Researcher: What are the two sequences?

Modeller: The target is an HTH araC/xylS-type domain-containing protein from Chondromyces, possibly just one domain of it: MPLLPLPPLPARPAPAPPRSTPERLQLGRERIRQAAESGQRIRSYEVALDLDLSEFHFARLFRAAFGRSPHTYYDEVRAERARLLLSEGLTEGEVARRVGFRRPAELRSLLAKRAVPDDATTSNVNAPETAGQDG

The starting design is a 67-residue minibinder: QSLRDLFSSPEEMARTRRLLEATMDSLLRMFKSFARRHGGEAVARARRAYLAAMDPLEDIYNELFEP

Folding the sequences together gives this model.
């Protein structure tokens, strides 16, 4: 029956084979998350370039898949990381630098802008509440 | 805030957004055309030049069109 031609070519030549668009979006999201958590600057055009997508095609697909732009996602992850670090006892100054700011005021501005309502009871004022439900 | 207040209408905003996006896409196409024709250090330098050109455009784009 099927002498199906497959895409045998390849054996993974030295450059990686083309990734599907959903794979590219997941890789982009993960890259943005890692940069946000480590305080690295990220630019959407650079992420898109490395995934072989135009920036605005990447941004439209990203919003369709994840509900927000890559820029907003980056800031949301930075805020989430910062809240975790504060709950572990780091000072605002240390946390600000860990998520890529120079001054605590910038961190406070980010946290106010990206407040997560369902995290209100476990927010930065309550140090690690290991109680079973986090919230 | 502020730079968005420069637009007199949603249509002007949309047109400006499209023009800026097209410009940034053109820079990408120029870089990728160069990268297909060359290798090694030349491509690495061209990539840095592309990123340097894009940084200010992305900053303006985000200020105008991101919340």
């Amino acid at each position: 029956m099927p002498l199906l031609p497959l895409p045998p070519l390849p054996a993974r030549p030295a450059p990686a084979p083309p990734r599907s668009t959903p794979e590219r979006l997941q890789l982009g999201r993960e890259r943005i998350r890692q940069a946000a958590e480590s305080g690295q600057r990220i630019r959407s055009y650079e992420v898109a370039l490395d995934l072989d997508l135009s920036e605005f095609h990447f941004a439209r697909l990203f919003r369709a898949a994840f509900g927000r732009s890559p820029h907003t996602y980056y800031d949301e992850v930075r805020a989430e990381r910062a809240r975790l670090l504060l709950s572990e006892g780091l000072t605002e100054g240390e946390v600000a630098r860990r998520v890529g700011f120079r001054r605590p005021a910038e961190l406070r501005s980010l946290l106010a802008k990206r407040a997560v309502p369902d995290d209100a009871t476990t927010s930065n004022v309550n140090a690690p509440e290991t109680a079973g439900q986090d919230g | 805030q502020s730079l968005r207040d420069l637009f007199s209408s949603p249509e002007e905003m949309a047109r400006t957004r499209r023009l800026l996006e097209a410009t940034m896409d053109s820079l990408l196409r120029m870089f990728k055309s160069f990268a297909r024709r060359h290798g090694g250090e030349a491509v690495a330098r061209a990539r840095r030049a592309y990123l340097a050109a894009m940084d200010p455009l992305e900053d303006i784009y985000n200020e105008l069109f991101e919340p």

Researcher: Where do they meet?

Modeller: The binder's first helix lies against target Phe56, Ser54 and Asp52. Its second covers target Arg43, Tyr45, Glu46 and Leu49, and its tail reaches target Ser69, His71 and Lys113. All structures and binding changes here are computed, not measured. Each mutant carries replacements in the binder and is compared with the baseline, the best design so far.

Researcher: What does Met54Tyr do?

Modeller: It is expected to hurt. Methionine, in the second helix, rests against target Tyr45. A rigid ring may fit there less easily, but the mutant has no reliable predicted pose, so its contacts are unknown.

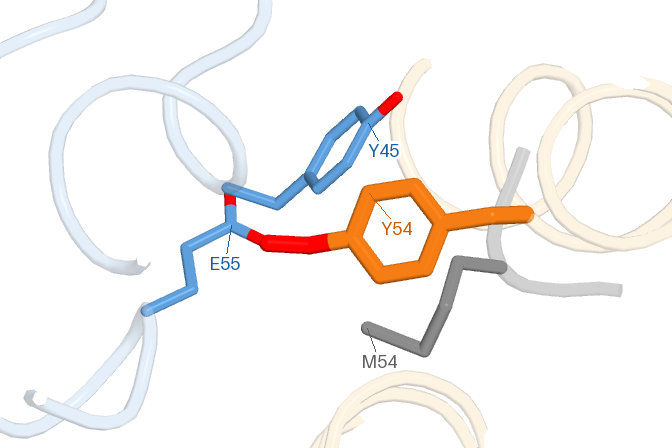
Met54Tyr beside target Tyr45 and Glu55, with the old side chain gray, the new one orange and target residues blue. In every panel, a dashed line is a polar contact in that particular model; the text goes by what most predictions agree on, which may be fewer bonds.

Researcher: And Arg47Trp, on the same helix?

Modeller: Predicted binding is reduced. Arginine forms salt bridges with target Glu46 and Asp50 and lies against Leu49. Bulky, uncharged tryptophan may suit that acidic patch poorly, though its placement is uncertain.

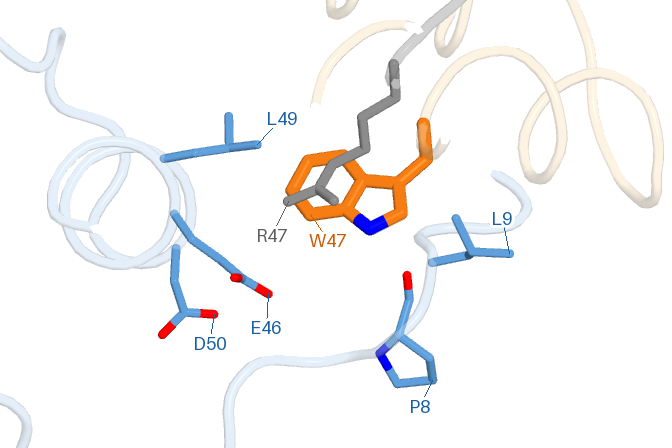
Arg47Trp with target Glu46, Leu49 and Asp50.

Researcher: What about Glu58His?

Modeller: It is predicted to bind much more tightly. Glutamate hydrogen-bonds to the backbone of target Ser44 but sits near the like charge of target Glu55. Histidine hydrogen-bonds to both residues and still packs against target Tyr45. Trading repulsion for a hydrogen bond probably outweighs the loss of binder Leu51's backbone bond to that tyrosine. This becomes the baseline.

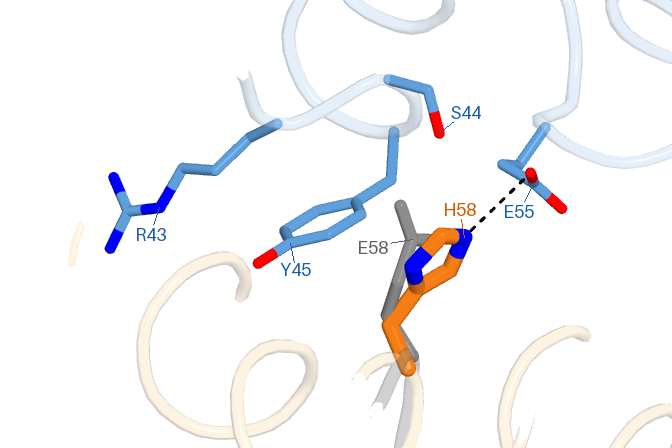
Glu58His among target Arg43, Ser44, Tyr45 and Glu55.

Researcher: How does Tyr61Lys fare?

Modeller: Predicted affinity decreases sharply. Late in the second helix, tyrosine grazes target Phe56, while lysine only brushes target Glu55, forming no salt bridge. Such faint contacts don't explain so large a drop.

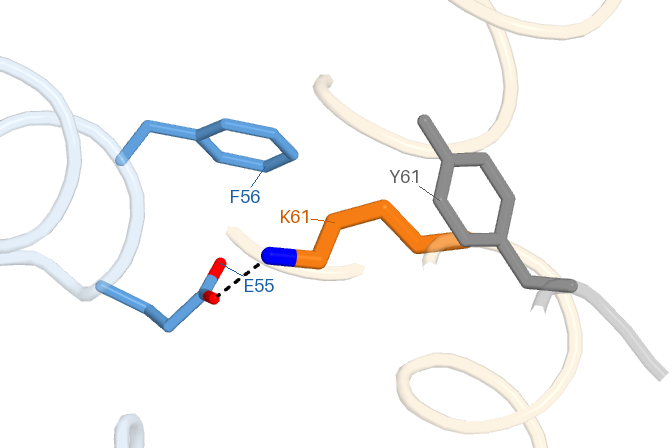
Tyr61Lys near target Glu55 and Phe56.

Researcher: And Asp25Asn, in the first helix?

Modeller: It is predicted to be damaging. Neutral asparagine sits more closely against target Phe56 than aspartate does, but binder Glu66 stops packing against target His71. That distant loss may offset the local gain.

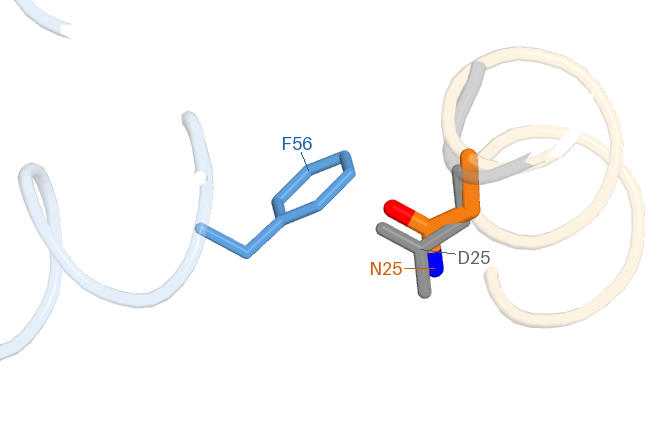
Asp25Asn beside target Phe56.

Researcher: What happens with Phe31Met + Arg47Lys + Glu66Lys?

Modeller: Predicted binding is greatly reduced. Positions 31 and 47 still touch target Leu49, but lysine 47 lacks arginine's salt bridges to target Glu46 and Asp50. In the tail, Lys66 gives up glutamate's contacts with target Ser69 and His71, and Pro67 loses its backbone bond to target Lys113. Any of these losses could contribute.

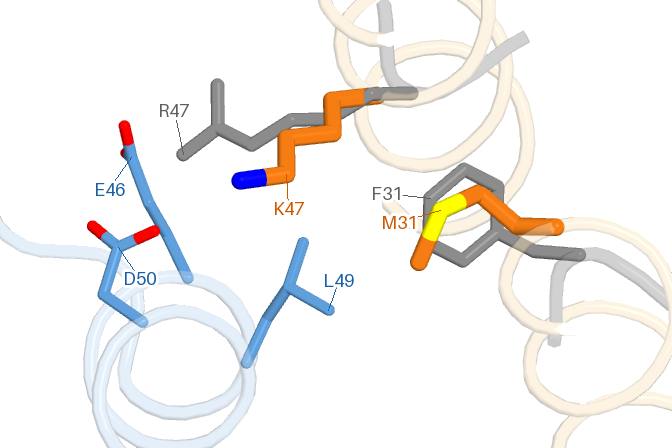
Arg47Lys and Phe31Met with target Glu46, Leu49 and Asp50.

Researcher: And Asp25Val + Ala52Lys + Tyr61Lys?

Modeller: The set is expected to hurt. Valine packs against target Phe56, position 52 remains at the fringe of target Arg43, and Lys61 now pairs with target Glu55. Those contacts look helpful or harmless, leaving the decline unexplained.

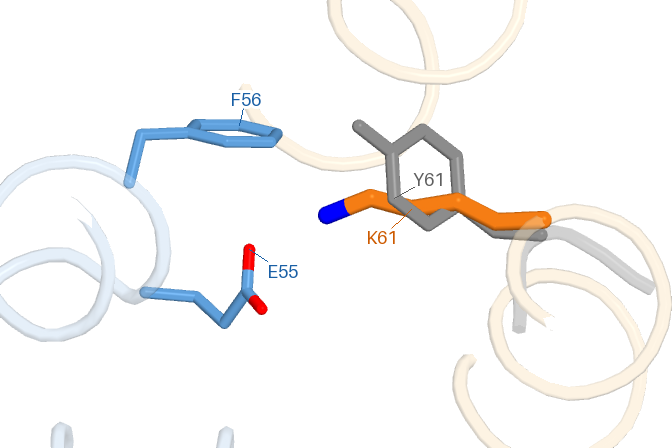
Tyr61Lys with target Glu55 and Phe56.

Researcher: What about Leu28Gln + Leu51Arg + His58Gln?

Modeller: Predicted affinity increases. In the first helix, Gln28 trades leucine's packing against target Ser54 for a hydrogen bond to the backbone of target Leu53. Arg51 only skims target Tyr45 and Glu46, where leucine packed. Gln58 gives up histidine's contacts with target Glu55, but hydrogen-bonds to target Ser44 and the Tyr45 backbone and lies against Arg43.

Elsewhere, binder Lys32, Tyr50 and Asp55 gain packing, while Arg47 loses its bridge to target Glu46. Glutamine's amide may suit these exposed backbone groups, though no replacement can be credited alone. All three enter the baseline.

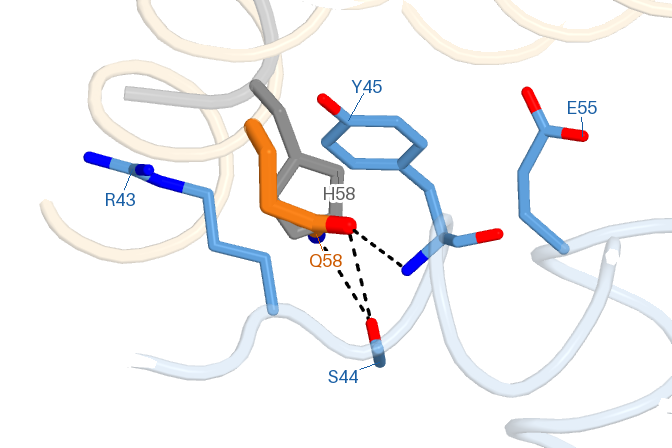
His58Gln among target Arg43, Ser44, Tyr45 and Glu55.

Researcher: How does Met24Arg do?

Modeller: It is predicted to bind far more weakly. This first-helix methionine hardly reaches target Glu55, whereas arginine forms a salt bridge with it. However, binder Asp55 stops packing against target Tyr45, and Gln58 against target Arg43. The new pairing may disturb the second helix's fit.

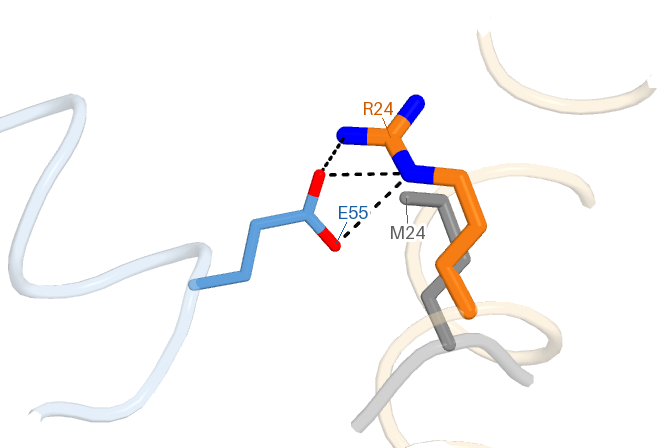
Met24Arg beside target Glu55.

Researcher: And Glu21Val, a turn earlier?

Modeller: Predicted binding is essentially unchanged. Both side chains lie against target Phe56, suggesting that this contact needs no charge. The baseline keeps glutamate.

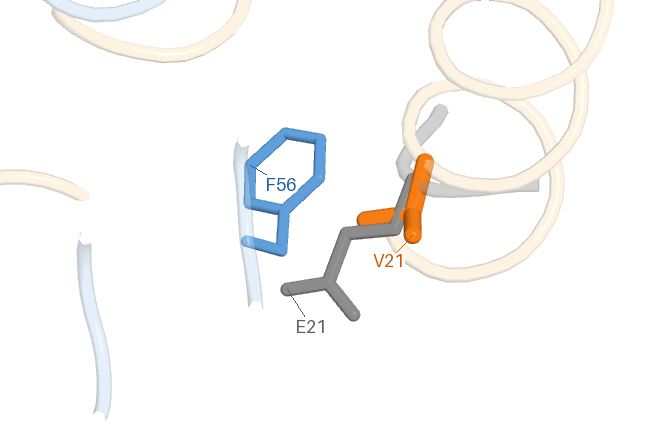
Glu21Val beside target Phe56.

Researcher: What of Lys32Arg + Met54Phe + Gln58Asp?

Modeller: The combination is predicted to be damaging. Arg32 retains the salt bridge to target Asp52 and adds a bond to the Leu53 backbone, which binder Gln28 loses. Phe54 packs against target Tyr45 and now Glu55. Asp58 pairs with target Arg43, but drops glutamine's hydrogen bonds and puts negative charge back near target Glu55. That repulsion is a plausible cost, as is binder Asn62's lost bond to target His71.

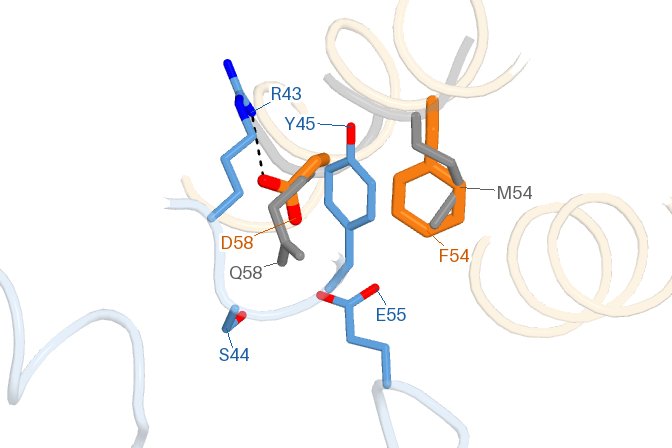
Gln58Asp and Met54Phe with target Arg43, Ser44, Tyr45 and Glu55.

Researcher: And Arg47Gln + Arg51Lys + Asp59Glu?

Modeller: These are predicted to be tolerated, with no clear gain. Arg47 has only glancing contacts in this baseline, so glutamine's lack of any may matter little. Lys51 pairs with target Glu46 but approaches the positive target Arg43. Glu59 preserves aspartate's bridge to that arginine, and binder Gln58 loses its bond to target Ser44. The effects may cancel, and the baseline stays.

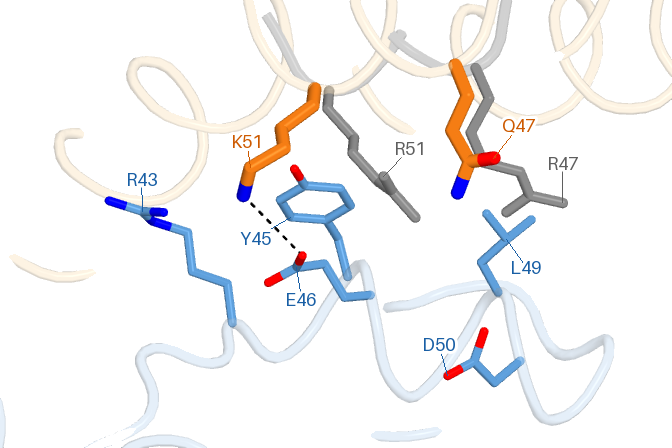
Arg51Lys and Arg47Gln with target Arg43, Tyr45, Glu46, Leu49 and Asp50.

Researcher: What does Met24Leu + Asp55Lys + Pro67Met do?

Modeller: Predicted affinity decreases steeply, and the complex cannot be modelled with confidence. In the baseline, Met24 grazes target Glu55, Pro67 makes a backbone bond to target Arg114, and Asp55 forms a salt bridge with target Arg43 and a hydrogen bond with Tyr45. Reversing that charge is a likely culprit, though this mutant doesn't isolate it.

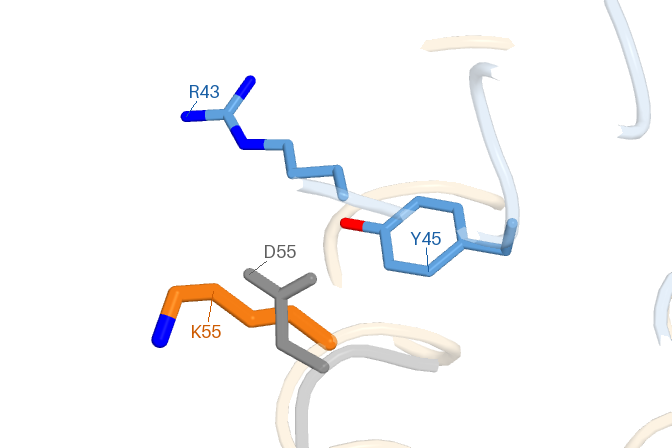
Asp55Lys near target Arg43 and Tyr45.

Researcher: How about Gln28His?

Modeller: Predicted binding stays about level. Histidine exchanges the bond to the target's Leu53 backbone for packing against target Ser54, and binder Lys32 slips off target Leu49. Either kind of contact seems acceptable at 28, and glutamine remains.

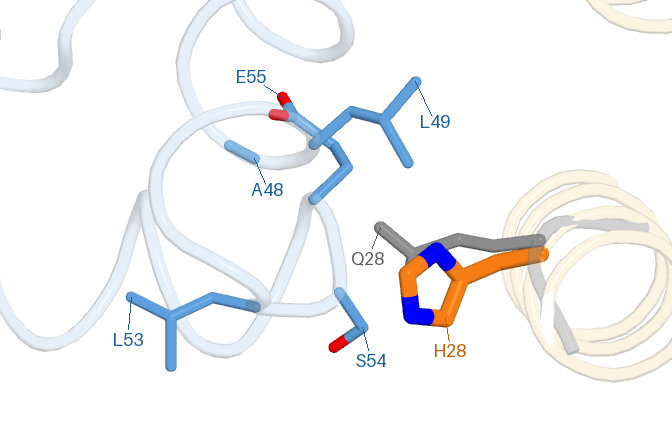
Gln28His with target Leu49, Leu53 and Ser54.

Researcher: And Asp55Arg?

Modeller: It is expected to hurt badly. The salt bridge to target Arg43 gives way to two neighbouring positive charges, and the contacts with target Tyr45 vanish. Binder Gln28 gains a bond to the target's Glu55 backbone, evidently too little to compensate. This single replacement suggests that the acid at binder position 55 matters.

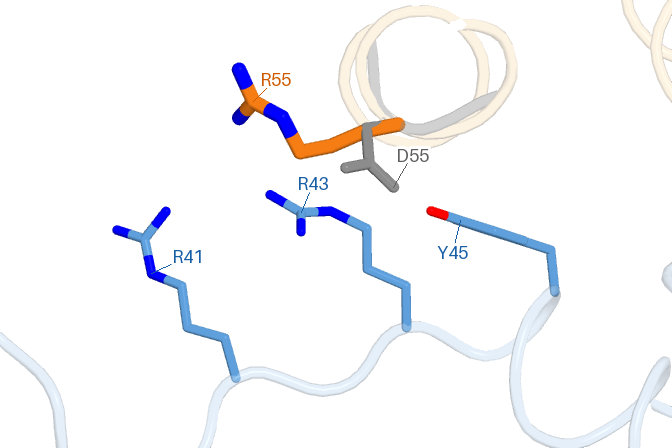
Asp55Arg with target Arg41, Arg43 and Tyr45.

Researcher: What about Asp55Tyr + Gln58Arg + Pro67Leu?

Modeller: Predicted binding is severely reduced, with no dependable pose. The mutant removes both Asp55 and Gln58, which grip target Arg43 and Tyr45, and alters the tail residue bonded to target Arg114. Larger side chains, one positive, may fit poorly beside target Arg43, but the blame can't be divided.

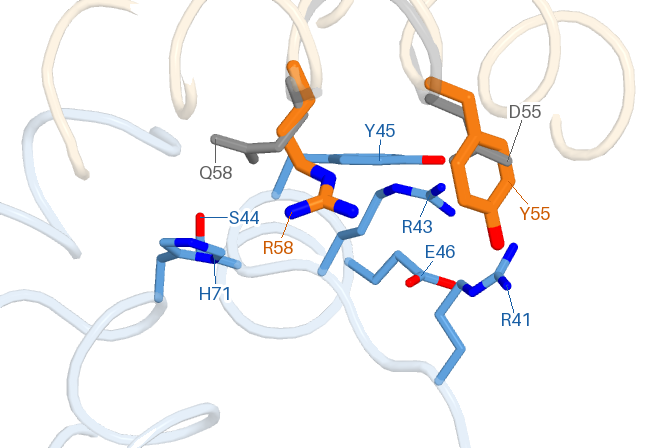
Gln58Arg and Asp55Tyr, laid onto the baseline's pose, near target Arg43, Ser44 and Tyr45.

Researcher: And Tyr61Lys on the current baseline?

Modeller: It is predicted to be advantageous. Here tyrosine has no lasting target contact, while lysine lies along target Glu55 and Phe56 and forms a salt bridge with the glutamate. Binder Arg17 and Leu20 gain packing against target Phe56, and Gln58 against target Glu55. Gln58 loses its bond to target Ser44, and Asp55 its packing against target Arg43.

The same replacement is expected to hurt on the earlier baseline, even in the mutant where its salt bridge forms, so the benefit probably depends on the surrounding residues. Lys61 joins the baseline.

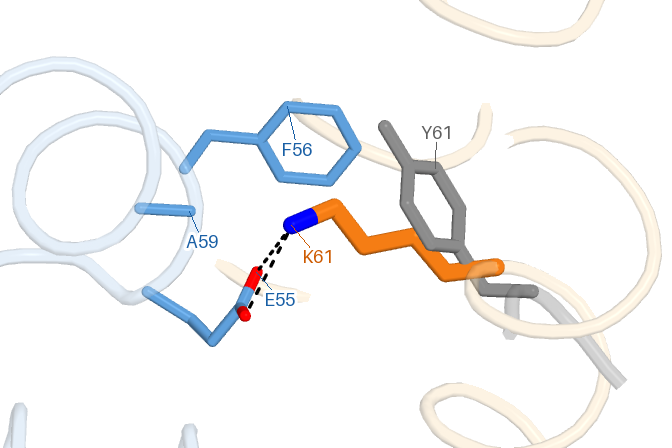
Tyr61Lys with target Glu55, Phe56 and Ala59.

Researcher: What does Arg17Pro do?

Modeller: Predicted affinity hardly moves. Arginine, in the first helix, rests against target Phe56, and proline only just reaches it. That contact appears dispensable, and the baseline keeps arginine.

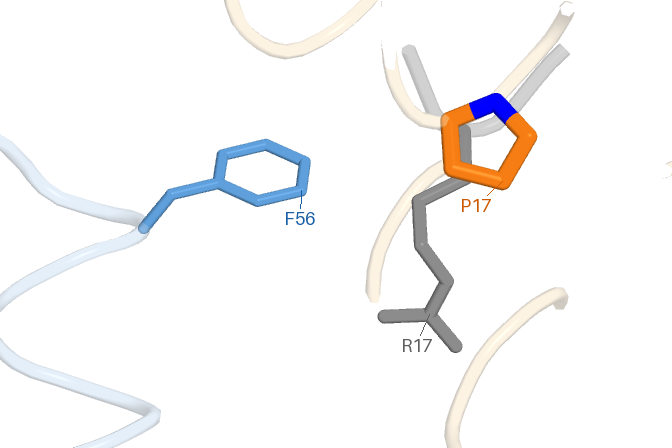
Arg17Pro beside target Phe56.

Researcher: Which design comes out best?

Modeller: The one carrying Leu28Gln + Leu51Arg + Glu58Gln + Tyr61Lys. It has a confidently modelled interface and is predicted to bind much more tightly than the starting design: QSLRDLFSSPEEMARTRRLLEATMDSLQRMFKSFARRHGGEAVARARRAYRAAMDPLQDIKNELFEP

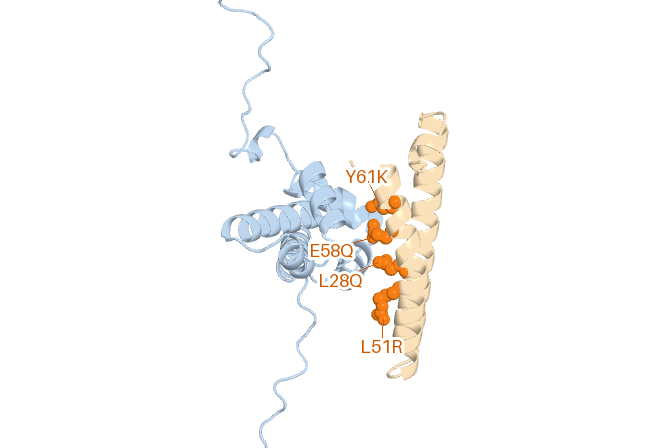
The whole final complex, with the target pale blue, the binder pale orange and side chains that differ from the start as orange spheres.

Researcher: So what does this target want from a binder?

Modeller: The predictions favor aspartate at binder position 55, engaging target Arg43 and Tyr45, with a second acid at 59. They favor a neutral hydrogen-bonding side chain at 58, glutamine or histidine, and methionine at 54 against target Tyr45. Lysine at 61 suits target Glu55, but only in the background of Gln28, Arg51 and Gln58.

The first helix covers target Phe56 and Leu49, with Lys32 pairing with target Asp52 and some freedom at 17, 21 and 28. Binder Asn62, Glu66 and Pro67 hold the far end near target His71 and Lys113, and mutants that lose contacts there tend to fare worse.

The predictions argue against positive charge at 55, an acid at 58, arginine at 24, tryptophan at 47 and probably aromatic rings at 54. A new salt bridge alone is no guarantee of tighter predicted binding, particularly when contacts elsewhere loosen.